# Mutations in a minibinder against large ribosomal subunit protein uL13

The target was large ribosomal subunit protein uL13: MSTYTPKAGDVTRTWHVIDATDVVLGRLAVQAANLLRGKHKPTFAPHVDGGDFVVIINAEKVAISGNKREGKFLYHHSGHPGGLKSRSVGEVLDKNPDRLVEKAIVGMLPKNKLGRAISSKLKVYAGPNHPHAAQQPVPFEIKQVAQ

The starting binder was: DEEDYIYEIFYFLKDNLKDAYYFLQEEEEDSKEEKLQDLENFFNFVIDLFKEEAEERGLEDSEAYQEAKEKLRRQYELYEEEIKNQ

The predicted pose of the binder on its target:
Amino acid sequence: MSTYTPKAGDVTRTWHVIDATDVVLGRLAVQAANLLRGKHKPTFAPHVDGGDFVVIINAEKVAISGNKREGKFLYHHSGHPGGLKSRSVGEVLDKNPDRLVEKAIVGMLPKNKLGRAISSKLKVYAGPNHPHAAQQPVPFEIKQVAQ
Amino acid sequence: DEEDYIYEIFYFLKDNLKDAYYFLQEEEEDSKEEKLQDLENFFNFVIDLFKEEAEERGLEDSEAYQEAKEKLRRQYELYEEEIKNQ
Repeated sequence: MSTYTPKAGDVTRTWHVIDATDVVLGRLAVQAANLLRGKHKPTFAPHVDGGDFVVIINAEKVAISGNKREGKFLYHHSGHPGGLKSRSVGEVLDKNPDRLVEKAIVGMLPKNKLGRAISSKLKVYAGPNHPHAAQQPVPFEIKQVAQ
Repeated sequence: DEEDYIYEIFYFLKDNLKDAYYFLQEEEEDSKEEKLQDLENFFNFVIDLFKEEAEERGLEDSEAYQEAKEKLRRQYELYEEEIKNQ
């Protein structure tokens, strides 16, 4: 008499959408990777692709950590107080913010076939729109550090 | 100035490494091994990005970049040690 074992394809996957507006990159990367890996699920196992799909929107608006401190730092380094404005991660690094956010999140995943399979469930968009409405993604709010 | 650019990137990366560390420390359900692996993965991303930015500007051999890279590594090692000692 054989024991029934569900196939990997029987895993129920949820789609999540994360608005990256004003979210710090490091916090975004860790939490999005947790969803992709399935760490939020009680059935999590590190060798199994049991995670969810993650859609990131507004990647262009990802915060640079310490905007207040950046203002002070820029004033000190430039020697000039002026009209300060928020700077995006793309402006600091002169890079496409959607590619940067994707790279940060993928970097949190295993560097093997499993990690490559997990990374295929990540979709990153620079602006507010995405083409996955049919999948009914559920908003996920990034947890802030208590400070 | 090219040195100012190196320091601007350094402080951005330093703040992001710190934020990732604080988040990992607040995840009560994670084992030490999971926290250490996640910290290492994020640090590797940070260092690879810093190297890429320095290389794009021809600054990979500059004193400013090498000193800043070492400061990031020391910060990572402090966080790593703190997790190991919990």

All structures and effects on binding described here were computed, and should be read as informed estimates rather than measurements.

## Trial 1: aspartate 38 to serine

The aspartate 38 to serine variant was predicted to bind about as well as its parent, the starting design. In the binder's second helix, Asp38 had formed salt bridges with target Arg37 and Lys39 and packed against target Met108. Serine only grazed Met108, and binder Asp15 lost its contact with target Ser65. The salt bridges therefore seemed dispensable, at least with a small polar replacement. The parent was retained.

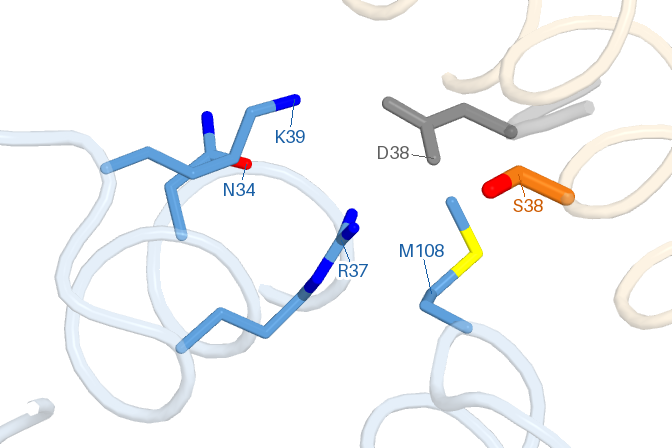
Aspartate 38 to serine near target Arg37, Lys39 and Met108, with the old side chain gray, the new one orange and target residues blue. Here and below, any dashes link polar atoms that lie close in one sampled model; the discussion ignores those that don't recur across predictions.

## Trial 2: glutamate 34 to arginine

Changing glutamate 34 to arginine was predicted to be very detrimental to binding. Glu34, in the second helix, had only brushed target Lys39 and Phe44, yet the variant could not be placed reliably on the target. Reversing the charge near target Arg37 and Lys39 may have introduced repulsion.

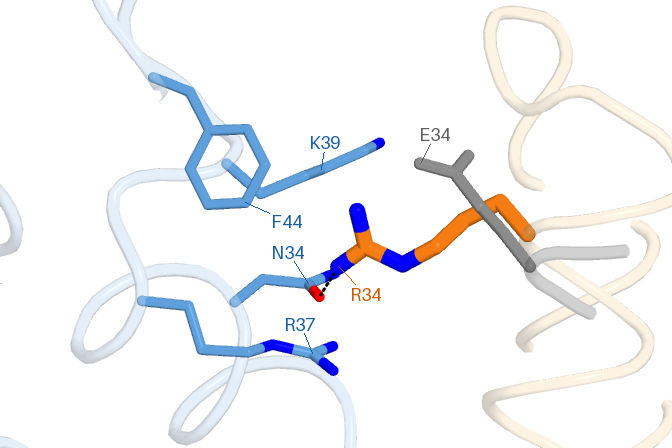
Glutamate 34 to arginine, with target Arg37, Lys39 and Phe44.

## Trial 3: alanine 20 to proline

With alanine 20 changed to proline, predicted binding fell sharply. Ala20 lay in the first helix, in light contact with target Gly26 and Val30, and the variant had no dependable binding mode. Proline lacks the amide hydrogen needed for helical hydrogen bonding, so it probably distorted this helix.

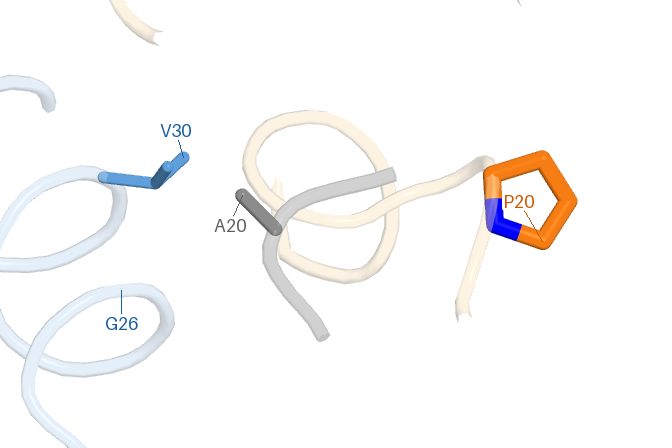
Alanine 20 to proline, overlaid on the parent's pose, with target Gly26 and Val30.

## Trial 4: alanine 20 to tyrosine

The modelled interface for alanine 20 to tyrosine was much poorer than the parent's. Again, the orientation of the binder became uncertain. An aromatic ring was probably too large for the space facing target Gly26 and Val30. Together, the two mutations suggested a need for a small, helix-compatible residue.

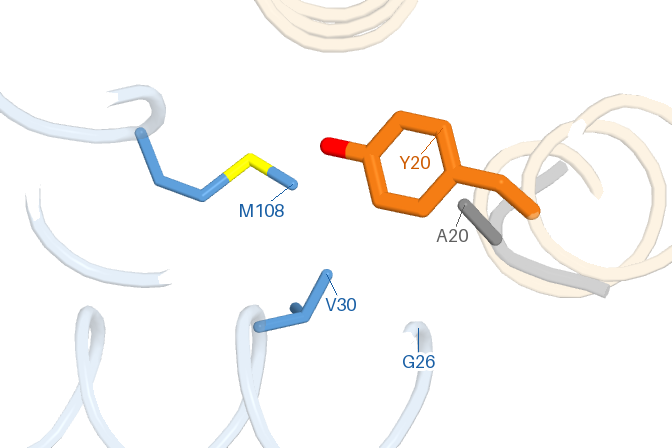
Alanine 20 to tyrosine, with target Gly26, Val30 and Met108.

## Trial 5: glutamate 52 to leucine

For glutamate 52 to leucine, the prediction was a large drop in binding. From the second helix, Glu52 had formed salt bridges with both Lys95 and Lys103 of the target. Leucine could compensate neither charge, which may explain why no convincing complex emerged.

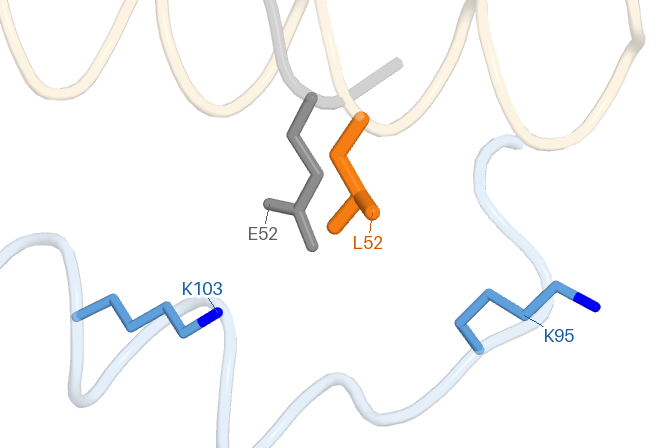
Glutamate 52 to leucine, with target Lys95 and Lys103.

## Trial 6: arginine 57 to tyrosine

The arginine 57 to tyrosine variant was expected to be less able to bind. Arg57, in the second helix, had grazed target Leu93, whereas tyrosine grazed target Val92. The binder shifted, separating its Glu8 from target Arg87 and Val92, and its Leu49 from target Lys95. The ring apparently gained too little to offset this disturbance.

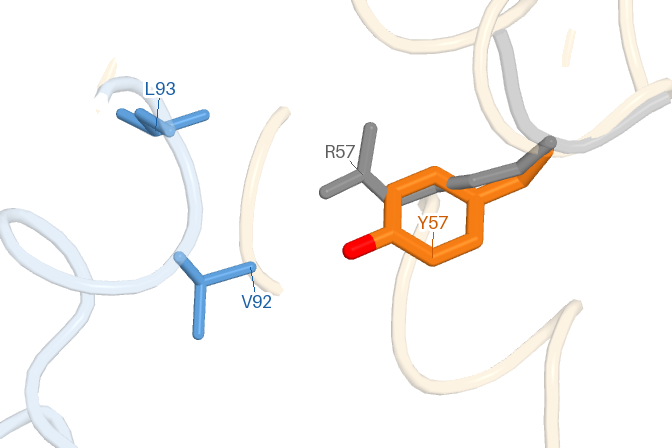
Arginine 57 to tyrosine, with target Val92 and Leu93.

## Trial 7: asparagine 41 to phenylalanine

Changing asparagine 41 to phenylalanine was predicted to harm binding. Asn41, in the second helix, had packed against target Met108 and hydrogen bonded to its backbone. The variant could not be positioned with confidence, perhaps because phenylalanine added bulk while offering no hydrogen bond.

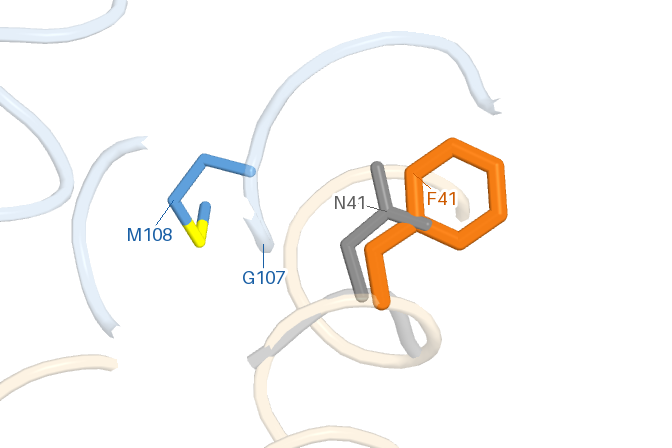
Asparagine 41 to phenylalanine, overlaid on the parent's pose, with target Gly107 and Met108.

## Trial 8: asparagine 16 to valine

With asparagine 16 changed to valine, predicted binding stayed roughly level. Asn16, in the first helix, had hydrogen bonded to the backbone of target Gly26, while valine packed against target Leu25. The binder moved, losing the contacts of its Glu8 with target Arg87 and Val92 and the salt bridge from its Asp19 to target Arg27. New hydrophobic packing may have balanced these losses. The mutation was not kept.

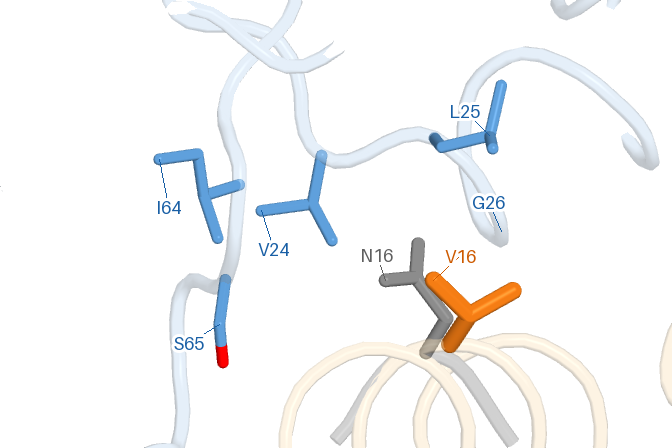
Asparagine 16 to valine, with target Val24, Leu25 and Gly26.

## Trial 9: glutamate 52 to isoleucine

The modelled interface for glutamate 52 to isoleucine was far weaker than the parent's. Like leucine, isoleucine removed the carboxylate that had paired with target Lys95 and Lys103, and left no reliable binding mode. The similar results with two differently branched side chains pointed to the lost charge as the likely cause.

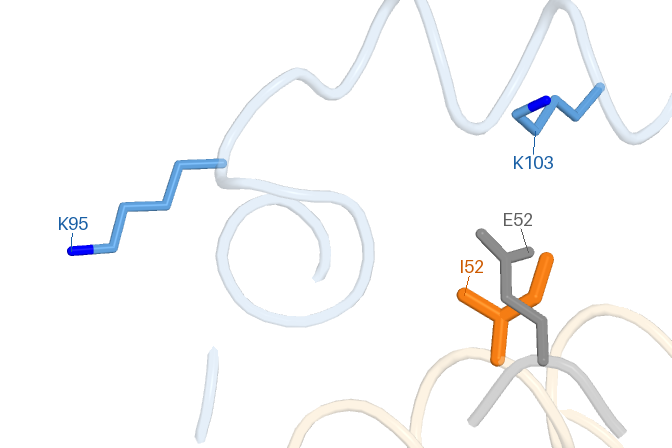
Glutamate 52 to isoleucine, with target Lys95 and Lys103.

## Trial 10: phenylalanine 45 to tyrosine

For phenylalanine 45 to tyrosine, the forecast was a steep decline in binding. Phe45 projected from the second helix against target Leu25, Leu100, Lys103 and Ala104. One added hydroxyl left the binder's placement uncertain, possibly because this largely nonpolar site offered it neither room nor a hydrogen-bonding partner.

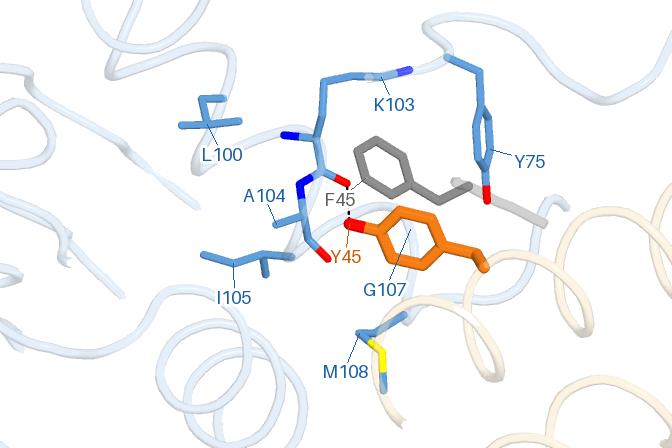
Phenylalanine 45 to tyrosine, with target Leu100, Lys103 and Ala104.

## Trial 11: phenylalanine 45 to tryptophan

The phenylalanine 45 to tryptophan variant was predicted to bind less well. Its loss was milder than tyrosine's, although it too lacked a trustworthy pose. The double ring preserved aromatic character but probably fitted poorly against target Leu25, Leu100 and Ala104.

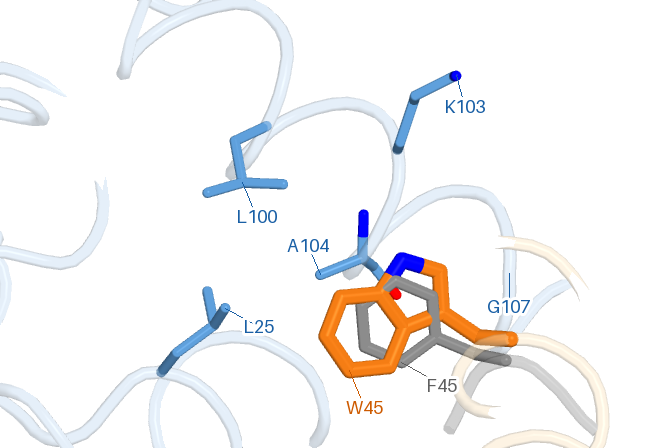
Phenylalanine 45 to tryptophan, with target Leu25, Leu100, Lys103 and Ala104.

## Trial 12: phenylalanine 45 to methionine

Changing phenylalanine 45 to methionine was predicted to be highly unfavorable for binding. No well-defined complex was obtained. Methionine is nonpolar, but its flexible chain presumably could not reproduce the packing of a flat ring. All three replacements suggested that this site selected for shape as well as hydrophobicity.

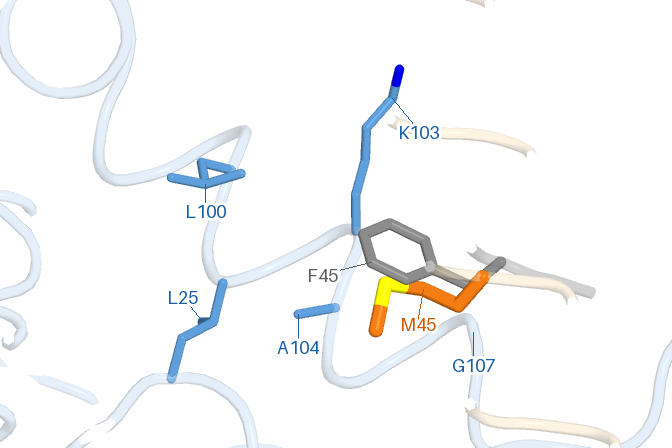
Phenylalanine 45 to methionine, with target Leu25, Leu100, Lys103 and Ala104.

## Trial 13: asparagine 41 to threonine

With asparagine 41 changed to threonine, computed binding dropped greatly. The binder's position again became doubtful. Threonine is polar, but may have been too short to reach the backbone of target Met108, and its branching is less suited to a helix. Since both small and large replacements fared poorly, the reach and hydrogen bonding of the amide probably mattered.

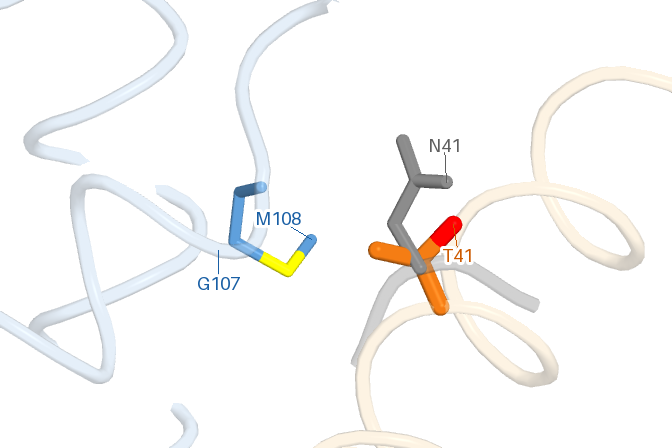
Asparagine 41 to threonine, with target Gly107 and Met108.

## Trial 14: aspartate 30 to leucine

The modelled interface for aspartate 30 to leucine was much worse than the parent's. Asp30, in the loop between the first two helices, had formed a salt bridge with target Lys39. The variant found no secure placement, plausibly because leucine removed this anchor or altered the loop's shape.

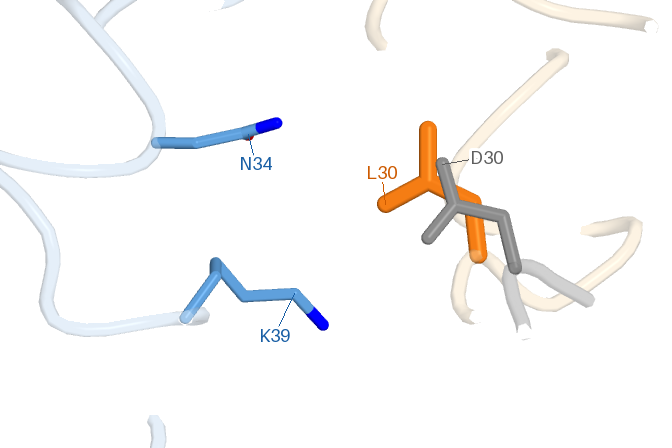
Aspartate 30 to leucine, with target Asn34 and Lys39.

## Trial 15: glutamate 29 to glutamine

For glutamate 29 to glutamine, the prediction was a large rise in binding. Neither side chain at this loop position touched the target consistently, so direct contacts did not explain the gain. Removing one charge from a very acidic stretch might have eased repulsion within the binder. This variant became the parent.

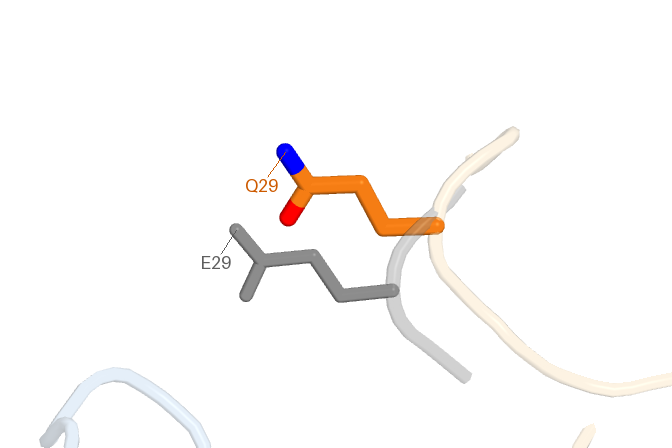
Glutamate 29 to glutamine, with no target residue near enough to be drawn.

## Trial 16: tyrosine 22 to aspartate

The tyrosine 22 to aspartate variant was expected to bind about as well as the new parent. Tyr22, in the first helix, had packed against the target's terminal Gln147, whereas aspartate only skimmed target Arg27. Neither contact appeared to contribute much, and tyrosine was retained.

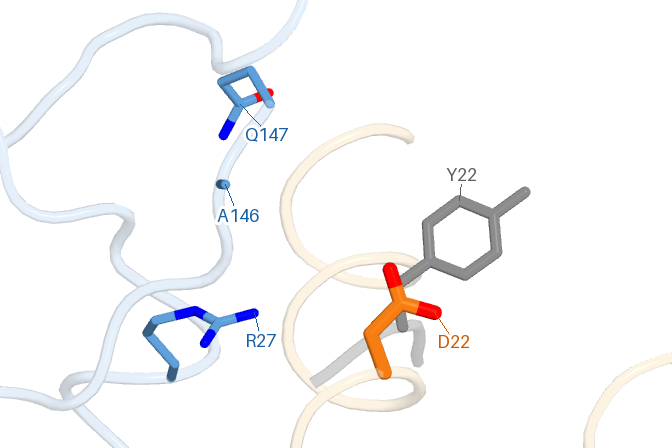
Tyrosine 22 to aspartate, with target Arg27 and Gln147.

## Trial 17: aspartate 38 to methionine

Changing aspartate 38 to methionine was predicted to damage binding severely. Methionine still packed against target Met108 but gave up the salt bridges with target Arg37 and Lys39. Binder Glu8 also lost target Arg87 and Val92, and binder Asp19 lost a hydrogen bond to the backbone of target Arg27. Serine had removed the same charge with little effect, albeit in the earlier parent, so a long nonpolar chain in this basic patch was the more likely problem.

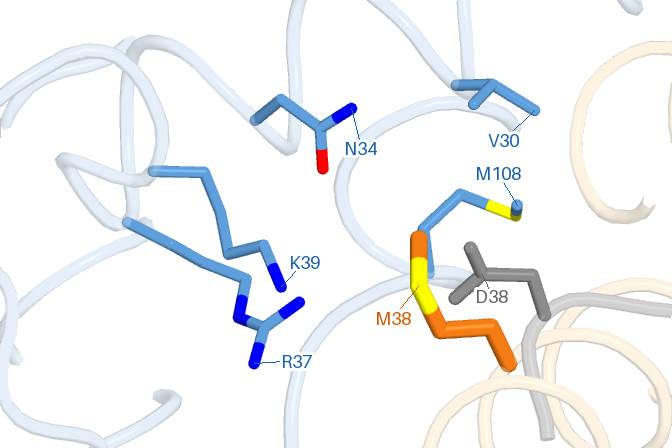
Aspartate 38 to methionine, with target Arg37, Lys39 and Met108.

## Trial 18: aspartate 30 to leucine, alongside glutamine 29

With aspartate 30 changed to leucine in the Gln29 parent, predicted binding fell steeply. Leucine made no lasting target contact, and the binder shifted. Target Lys39 lost its salt bridges with binder Asp30 and Asp38 and paired with binder Glu34 instead, while binder Asn41 lost its hydrogen bond to target Met108. Asp30 thus seemed to help position the binder in both backgrounds.

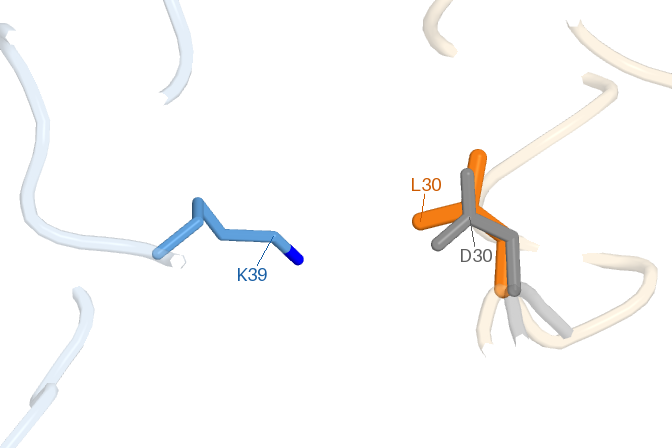
Aspartate 30 to leucine, with target Lys39.

## Trial 19: phenylalanine 23 to alanine

The modelled interface for phenylalanine 23 to alanine was better than the parent's. Phe23, in the first helix, had packed against target Val30, Gln31, Lys143 and Val145, whereas alanine lay against target Arg27 and Val30. Binder Leu24 now reached target Val30, binder Glu26 formed a salt bridge with target Arg27, and binder Glu27 hydrogen bonded to target Asn34. Binder Asp19 lost its contacts with Arg27. Removing the ring apparently let this end of the helix settle more favorably, and the mutation was kept.

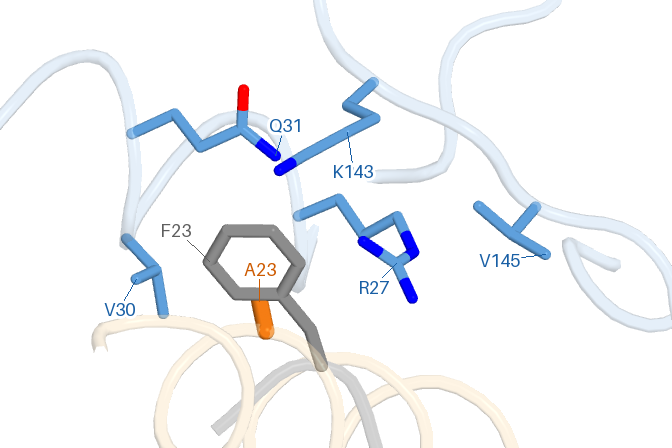
Phenylalanine 23 to alanine, with target Arg27, Val30, Gln31, Lys143 and Val145.

## The resulting design

The best design combined glutamate 29 to glutamine with phenylalanine 23 to alanine. It had a confidently modelled interface and was predicted to bind far better than the starting design.

Its sequence was: DEEDYIYEIFYFLKDNLKDAYYALQEEEQDSKEEKLQDLENFFNFVIDLFKEEAEERGLEDSEAYQEAKEKLRRQYELYEEEIKNQ

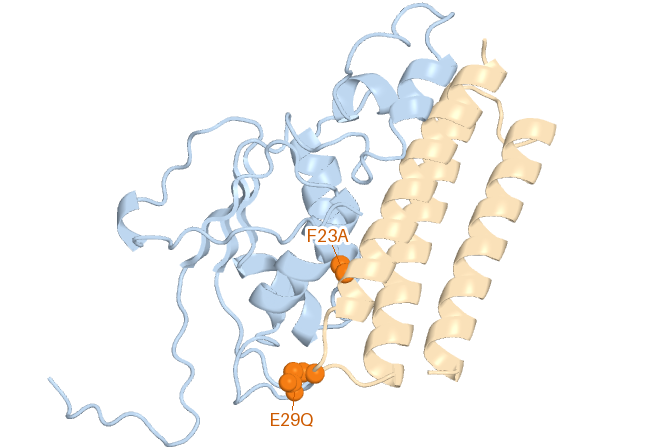
The final complex, with the target pale blue, the binder pale orange and the side chains that differ from the start as orange spheres.

## What the predictions favored against uL13

The predictions favored a nonpolar center flanked by acidic residues. Binder Phe45, against target Leu25, Leu100, Lys103 and Ala104, outperformed tyrosine, tryptophan and methionine. Binder Phe12, Phe42 and Leu49 supplied further packing, although they were never varied.

Carboxylates were preferred at binder position 52, facing target Lys95 and Lys103, and at position 30, facing target Lys39. Position 38 accepted aspartate or serine. Asparagine was preferred at 41, although its hydrogen bond to target Met108 was not evident in the final model. Alanine suited positions 20 and 23, near target Gly26, Arg27 and Val30, and glutamine was favored over glutamate at 29. Positions 16 and 22 each tolerated the one replacement tried.

The predictions argued against hydrophobic replacements for the acids at 30, 38 and 52, a positive charge at 34, proline at 20, and aromatic rings at 20, 23, 41 and 57.